Student: A histidine near the target's C-terminus sits among several light-chain side chains of this antibody Fv. The target is a VRR-NUC domain-containing protein from Bacilli: MAGPEKKIEDKIKKYLDSLGAYYLKVHGSMYQPSGTPDILACVNGRFIGIEVKRPDGKGRESALQKSKIKKIRSAGGVAFFAKSVEEVSAMLKHENVI

The starting design is: VH: QVQLVQSGAEVKKPGASVKVSCKASGYTFTSSNIHWVRQAPGQGLEWMGYINPRSGNTKYAQNFQDRVTMTRDTSISTAYMELSRLRSDDTAVYYCAREVLYEEDDRIEYYWGQGTTVTVSS VL: DIVMSQSPSSLSASVGDRVTITCKSSQSLYLSQYEKNALAWYQQKPGKSPKLLIYWASTRASGVPDRFSGSGSGTDFTLTISSLQPEDFATYYCQQYYAYYTFGQGTKLEIK

Predicted complex (target, then binder):
């Protein structure tokens, strides 16, 4: 059953498709590091991590998710929270990915 | 210390092309994008585009999309900006600039070349 | 494309004066991921390359005197020089870096 996060996630996937990105949806498991971003993508040769958030609130940004975003950025990748396609687009432009 | 040294002044006729170089030193050349910004006499700053020196990927401002080419040679840590089909209103000082974003505290620094004057006259 | 508008285009003031320059963007520059506005201020003296003064709307760059301050959010931003010094003669530019880059047209500051 699709919640608000899933609907936004689907729009973001369509947007990434329009950019010619390779991406995968990350599903939680006991064999994955905690806090792994929802979507991992390659856009124009850049490693991208996107944590999808509900449009009405973000009280669930865990310290672990923030730590993983920081690690990706420190490694030279791009990672961020986003609640809309507009935020994804703005961040990719801001980070000079597109 | 970080340095961006640009090629010398150019005088060109309308319809010609100009290629400005920007030699980087004091840092890992492929670690940062190189931006090009121009300034006509008595006018403001105008962003032209950037190149990612690692990949060679570029993004051009819409005004320049069909006339500008940005390239680089990583073996000599040098970025290039070529503007074709010159006209008199392309007379300007052309700057290269390195933008650095420090991820730890989101601090931003800019390092600018000295500028290259390009004069386009009949 | 994000349009940046500065006012005034030129300004005359005396040493010691408080000077205010405004900048408006055609859309919000707020990046929720940083909880900050992607707006910078530059100083440029004749014959010199631009010098960064303020980034993220209100953060002073390294080595910039504390008489320079930035404020504002969303679409409206202000650069303030609290006590103008002789070396502050220059042209000042705002610049958005929310998506790509756009400069304001500049404000030339002249001393009376």
């Amino acid at each position: 059953m699709a919640g608000p996060e899933k609907k936004i996630e689907d729009k973001i996937k369509k947007y990434l498709d329009s950019l010619g990105a390779y991406y995968l949806k990350v599903h939680g498991s006991m064999y994955q590091p905690s806090g792994t971003p929802d979507i991992l993508a390659c856009v124009n040769g850049r490693f991208i991590g996107i944590e999808v958030k509900r449009p009405d609130g973000k009280g669930r940004e865990s310290a672990l998710q923030k730590s993983k975003i920081k690690k990706i950025r420190s490694a030279g990748g791009v990672a961020f929270f986003a609640k809309s396609v507009e935020e994804v687009s703005a961040m990719l432009k801001h980070e000079n990915v597109i | 210390q970080v340095q961006l040294v640009q090629s010398g002044a150019e005088v060109k006729k309308p319809g010609a092309s100009v290629k400005v170089s920007c030699k980087a030193s004091g840092y890992t050349f492929t670690s940062s994008n190189i931006h090009w910004v121009r300034q006509a006499p008595g006018q403001g700053l105008e962003w032209m585009g950037y190149i990612n020196p690692r990949s060679g990927n570029t993004k051009y401002a819409q005004n320049f999309q069909d006339r500008v080419t940005m390239t680089r040679d990583t073996s000599i840590s040098t970025a290039y900006m070529e503007l074709s089909r010159l006209r008199s209103d392309d007379t300007a000082v052309y700057y290269c600039a390195r933008e650095v974003l420090y991820e730890e505290d989101d601090r931003i620094e800019y390092y600018w070349g000295q500028g290259t004057t390009v004069t386009v006259s009949s | 494309d994000i349009v940046m508008s500065q006012s005034p285009s030129s300004l005359s003031a005396s040493v010691g004066d408080r000077v205010t320059i405004t900048c408006k963007s055609s859309q919000s520059l707020y990046l929720s991921q940083y909880e900050k506005n992607a707006l910078a201020w530059y100083q440029q003296k004749p014959g010199k390359s631009p010098k960064l003064l303020i980034y993220w709307a209100s953060t002073r760059a390294s080595g910039v005197p504390d008489r320079f301050s930035g404020s504002g959010s969303g679409t409206d931003f202000t650069l303030t020089i609290s006590s103008l010094q002789p070396e502050d003669f220059a042209t000042y530019y705002c610049q958005q870096y929310y998506a790509y880059y756009t400069f304001g047209q500049g404000t030339k500051l002249e001393i009376k």

Tutor: That is target His94, touched by light Leu31, Tyr34 and Tyr97. Numbering runs sequentially along each chain, and residues not marked heavy or light are the target's. Every structure and binding outcome here is predicted rather than measured.

Student: Is light Y100R a swap I'd regret ordering, binding-wise?

Tutor: Not really; predicted binding is about the same. Light Tyr100 lies against Lys93 and Ile98 and hydrogen-bonds to the Ile98 backbone. Arginine holds no lasting contact, though new ones elsewhere, including heavy Lys59 against Asn96, may compensate. The start remains the template, our best design so far.

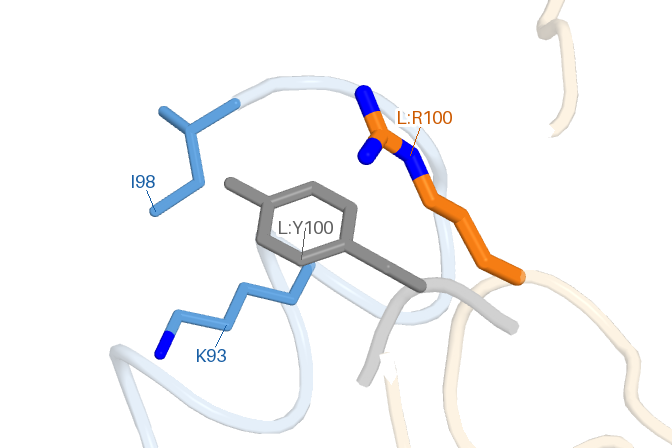
Light Y100R is shown near Lys93 and Ile98, with the old side chain gray, the new one orange and target residues blue. These views use one predicted model apiece and draw its polar contacts as dashes; only those that persist from model to model count as bonds in the text.

Student: Rate light L31Y+Q33E as positive, negative, or null for affinity.

Tutor: Strongly negative, by prediction. In the template, which stays, light Leu31 touches His94, and light Gln33 touches Phe80 and Met91. A charge beside those nonpolar residues may be costly, but the variant has no reliable pose to check.

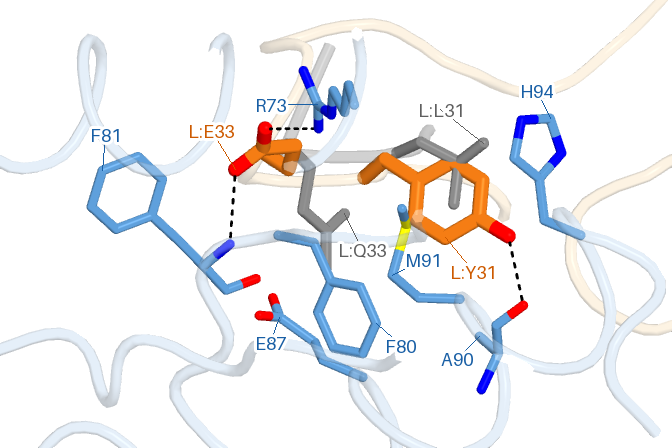
Light L31Y+Q33E is shown with target Phe80, Met91 and His94.

Student: Can you tell me whether light L31F+Y98L improves or worsens binding?

Tutor: Neither; it looks neutral in the model, so the template holds. The pose shifts, and light position 31 trades His94 for Glu87, Ala90 and Met91. Light Leu98 only grazes Ala90, where tyrosine rested. Gains and losses may cancel.

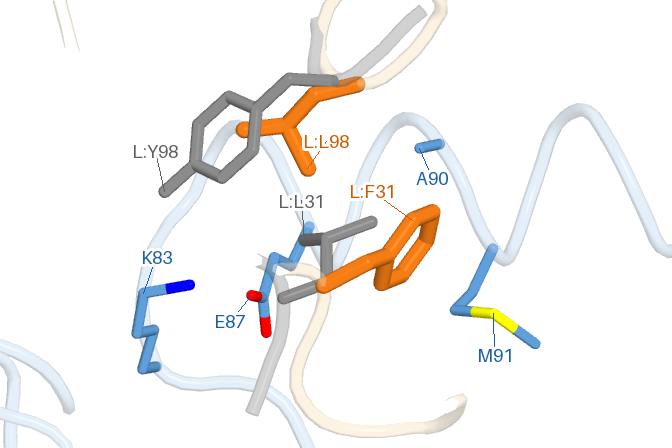
Light L31F+Y98L is shown near target Glu87, Ala90 and Met91, with the old binder laid onto the new pose.

Student: Can light S32K+Y100S be regarded as beneficial for engaging the target?

Tutor: No, it is predicted to be detrimental and is dropped. Light Ser32 only brushes Glu87, while the other swap removes the ring lying against Lys93 and Ile98. Without a trustworthy new pose, the cause stays open.

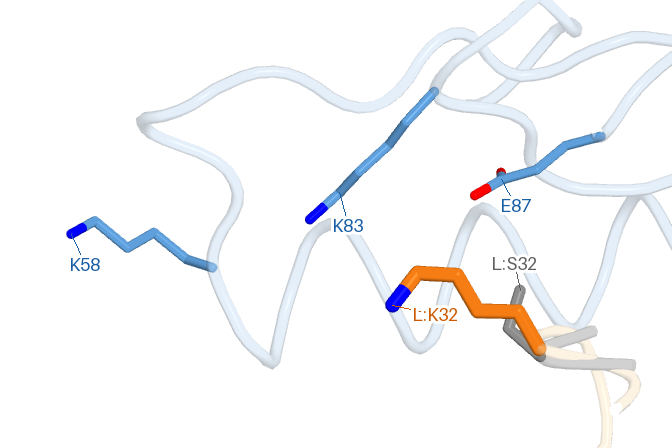
Light S32K is shown with target Lys58, Lys83 and Glu87.

Student: Would I regret ordering heavy E99S + light Y34K?

Tutor: Probably; computed binding gets worse, so the template stands. Heavy Glu99 hardly reaches Asn96, but light Tyr34 leans on His94 and hydrogen-bonds to Glu95. Losing that tyrosine may matter, though the new pose is too uncertain to tell.

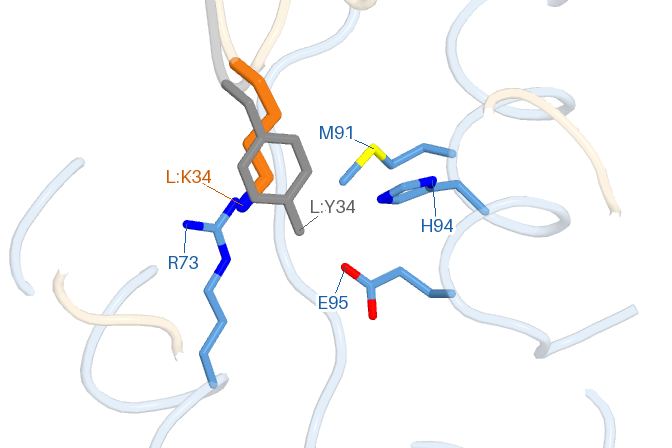
Light Y34K is shown with target His94 and Glu95.

Student: Is light Q33F positive, negative, or null for affinity?

Tutor: Positive, with a large predicted gain. Glutamine touches Phe80 and Met91; phenylalanine keeps both and adds Ile69, Arg73 and Phe81. The ring probably covers this largely hydrophobic patch better than a polar amide can. Light Tyr34 also gains a hydrogen bond to Arg73. This becomes the template.

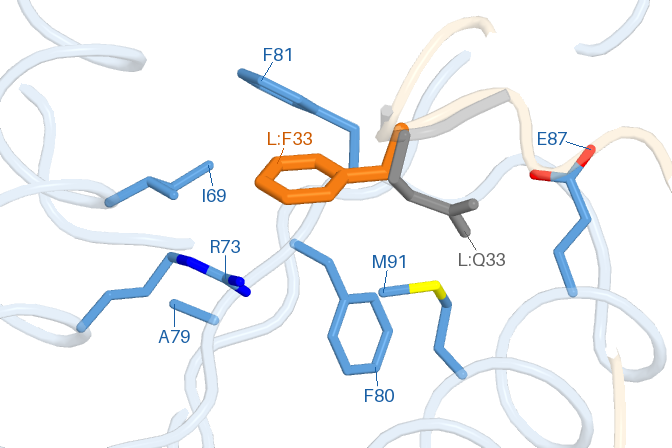
Light Q33F is shown with target Ile69, Arg73, Phe80, Phe81 and Met91.

Student: Does heavy N57Y+E99R improve or worsen binding?

Tutor: It improves predicted binding, and both swaps join the template. Heavy Asn57 has no stable contact, whereas tyrosine reaches Asn44 and Ile98. Heavy Arg99 skims His94 and Asn96, where glutamate held nothing steadily. Heavy Asn33 and His35 gain hydrogen bonds to Asn96. This step cannot divide the credit.

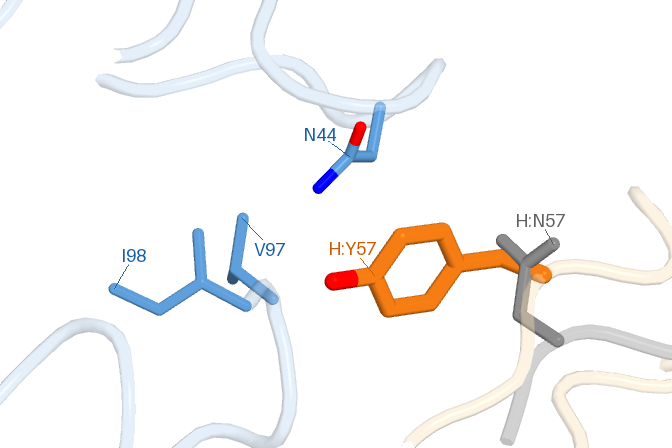
Heavy N57Y is shown with target Asn44, Val97 and Ile98.

Student: Can heavy Y57N + light F33Q be regarded as beneficial?

Tutor: No, modelled binding is far worse, and both rings stay. Heavy Asn57 lets go of Asn44 and Ile98. Light Gln33 hydrogen-bonds to the Phe81 backbone but packs against only Phe80 and Met91. That bond seems a poor substitute for the lost packing.

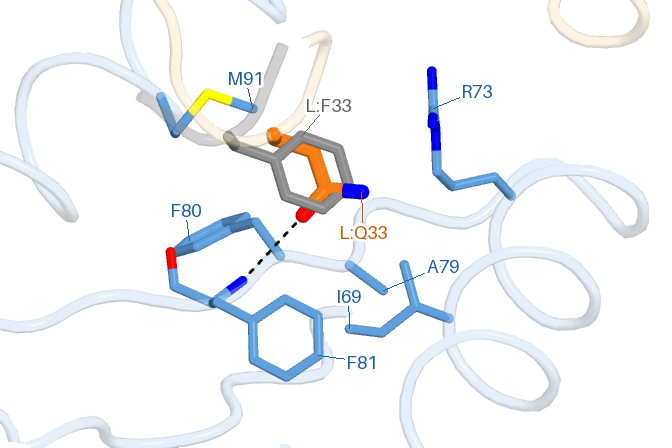
Light F33Q is shown with target Ile69, Phe80, Phe81 and Met91.

Student: Is heavy Y57I + light Y34V+A99D an order I'd regret?

Tutor: Not really; expected binding is essentially unchanged, and the template stays. Heavy Ile57 keeps Asn44 but loses Ile98. Light Val34 keeps Met91 but loses Arg73, His94 and Glu95. Light Asp99 turns alanine's contact with Lys93 into a salt bridge, which may compensate, along with new contacts from heavy CDR-H3.

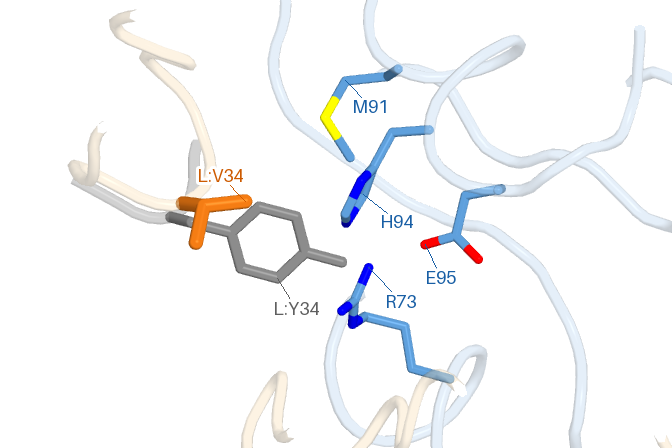
Light Y34V is shown with target Arg73, Met91, His94 and Glu95.

Student: Rate heavy R99K + light F33Q for affinity.

Tutor: Negative, the prediction says, so neither is kept. Heavy Lys99 grazes His94, much as arginine does, while light Gln33 again gives up Ile69 and Arg73. The missing ring is the likelier cause.

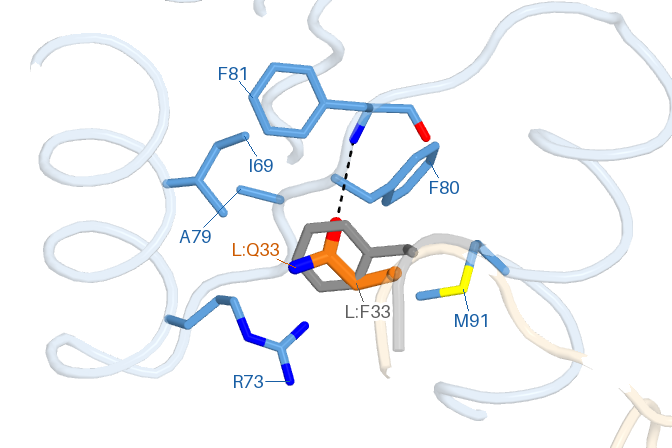
Light F33Q is shown with target Ile69, Arg73 and Phe80.

Student: Can you tell me whether heavy Y50Q + light S32D helps or hurts?

Tutor: It hurts predicted binding greatly and is discarded. Heavy Tyr50 rests on Asn96 and hydrogen-bonds to the backbones of Asn96 and Ile98; glutamine keeps only the Ile98 bond. Light Ser32 hydrogen-bonds to Glu87, whereas aspartate forms a salt bridge with Lys83 but puts a like charge beside Glu87. Either swap could be responsible.

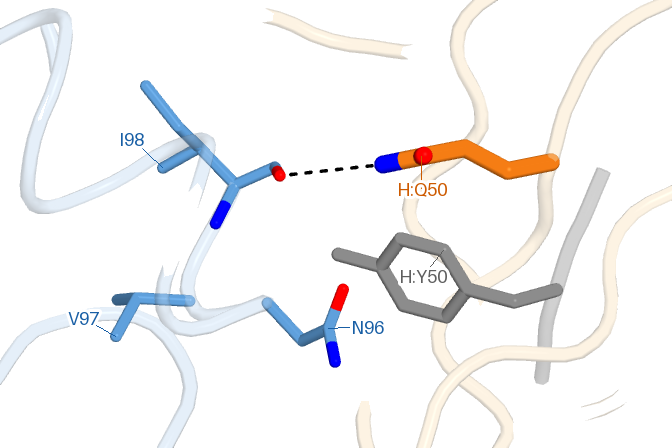
Heavy Y50Q is shown with target Asn96, Val97 and Ile98.

Student: Is light Y98I+Y100D beneficial for engagement?

Tutor: No, it is computed to be very detrimental, so the template holds. Light Ile98 scarcely reaches Ala90, where tyrosine sat, and light Asp100 loses Lys93 and Ile98. Arginine lost those too without a predicted penalty, so aspartate's charge or the removal of both rings may matter.

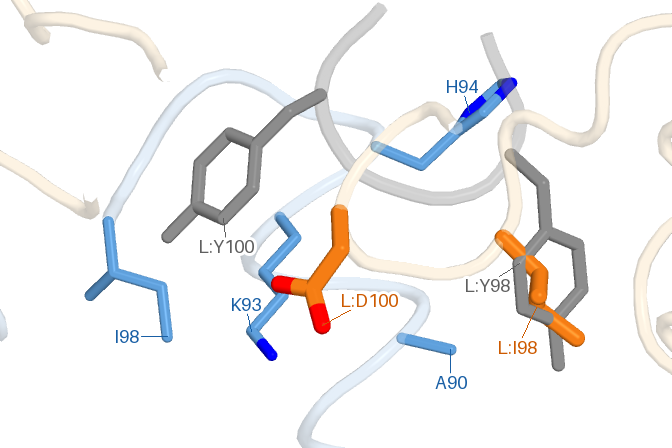
Light Y98I+Y100D is shown with target Ala90, Lys93 and Ile98.

Student: Would I regret ordering heavy N33S+S55Q+E103S?

Tutor: No, it improves predicted binding and becomes the template. Heavy Ser33 keeps the hydrogen bond to Asn96 and adds packing. Heavy Ser55 only brushed Asn44, while the longer glutamine touches Gly45 and bonds to its backbone. Heavy Ser103 keeps Arg73 but loses Ser74. The added contacts plausibly help, though no swap is isolated.

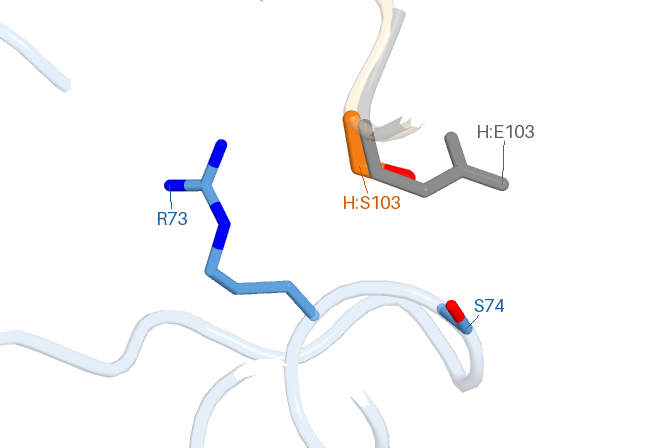
Heavy E103S is shown with target Arg73 and Ser74.

Student: Rate heavy Y50F + light Y97L+Y98R as positive, negative, or null.

Tutor: Null, by prediction, leaving the template alone. Heavy Phe50 loses the hydroxyl's bonds but still rests on Asn96. Light Leu97 gives up the backbone bond and most contact with His94. Light Arg98 keeps Ala90 and adds a salt bridge to Glu86, perhaps offsetting the losses.

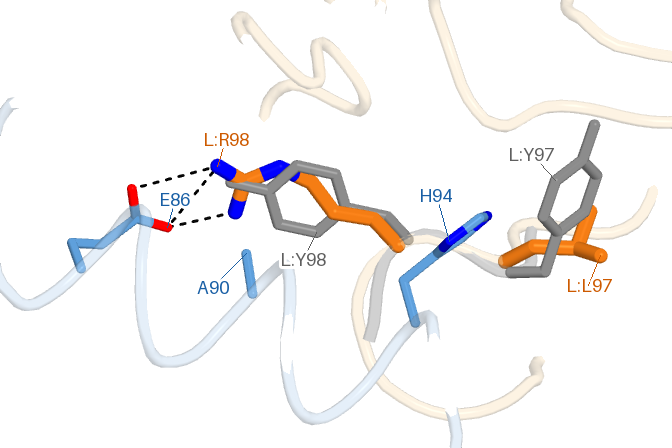
Light Y97L+Y98R is shown with target Glu86, Ala90 and His94.

Student: Does light F33N+Y34R+Y98F improve or worsen binding?

Tutor: It worsens modelled binding sharply and is not kept. Light Asn33 loses Ile69 and Arg73. Light Arg34 pairs with Glu95 but brings positive charge near Arg73, to which tyrosine hydrogen-bonded. Light Phe98 touches Glu86 instead of Ala90. The pose shifts, and heavy Ser33, His35 and Tyr50 lose their bonds to Asn96, so the causes may be several.

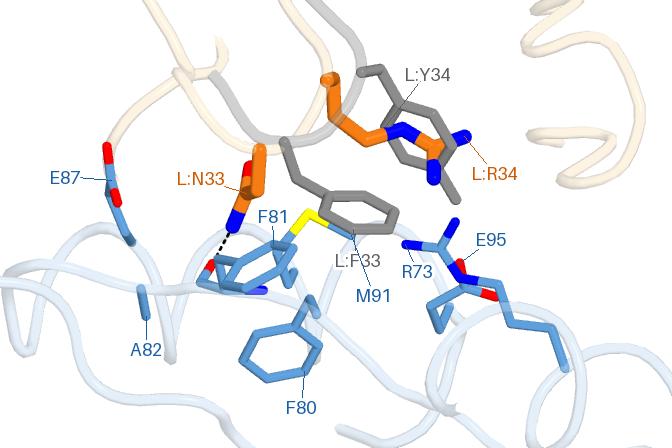
Light F33N+Y34R is shown with target Arg73, Phe80, Met91 and Glu95.

Student: Which design is best overall?

Tutor: The one carrying heavy N33S+S55Q+N57Y+E99R+E103S + light Q33F. Its interface is confidently modelled, and it is predicted to bind far better than the start: VH: QVQLVQSGAEVKKPGASVKVSCKASGYTFTSSSIHWVRQAPGQGLEWMGYINPRQGYTKYAQNFQDRVTMTRDTSISTAYMELSRLRSDDTAVYYCARRVLYSEDDRIEYYWGQGTTVTVSS VL: DIVMSQSPSSLSASVGDRVTITCKSSQSLYLSFYEKNALAWYQQKPGKSPKLLIYWASTRASGVPDRFSGSGSGTDFTLTISSLQPEDFATYYCQQYYAYYTFGQGTKLEIK

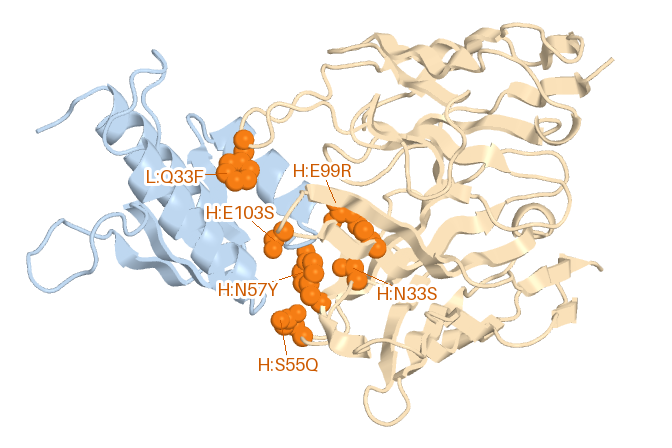
The final complex is shown with the target pale blue, the binder pale orange and side chains that differ from the start as orange spheres.

Student: So what does this target want from a binder?

Tutor: Most clearly, the predictions favor phenylalanine at light 33, against Ile69, Arg73, Phe80, Phe81 and Met91. Evidence from combined swaps also favors a ring at heavy 50 and hydrogen-bonding side chains at heavy 33 and 35 around Asn96, a bulky residue at heavy 57 by Asn44, and a long polar one at heavy 55 reaching Gly45.

Light tyrosines 34, 97, 98 and 100 line the helix bearing His94, and each can be replaced in some setting where other contacts appear. The predictions argue against polar residues at light 33, and more tentatively against positive charge at light 34 near Arg73, negative charge at light 32 near Glu87, and removing the rings at light 98 and 100 together.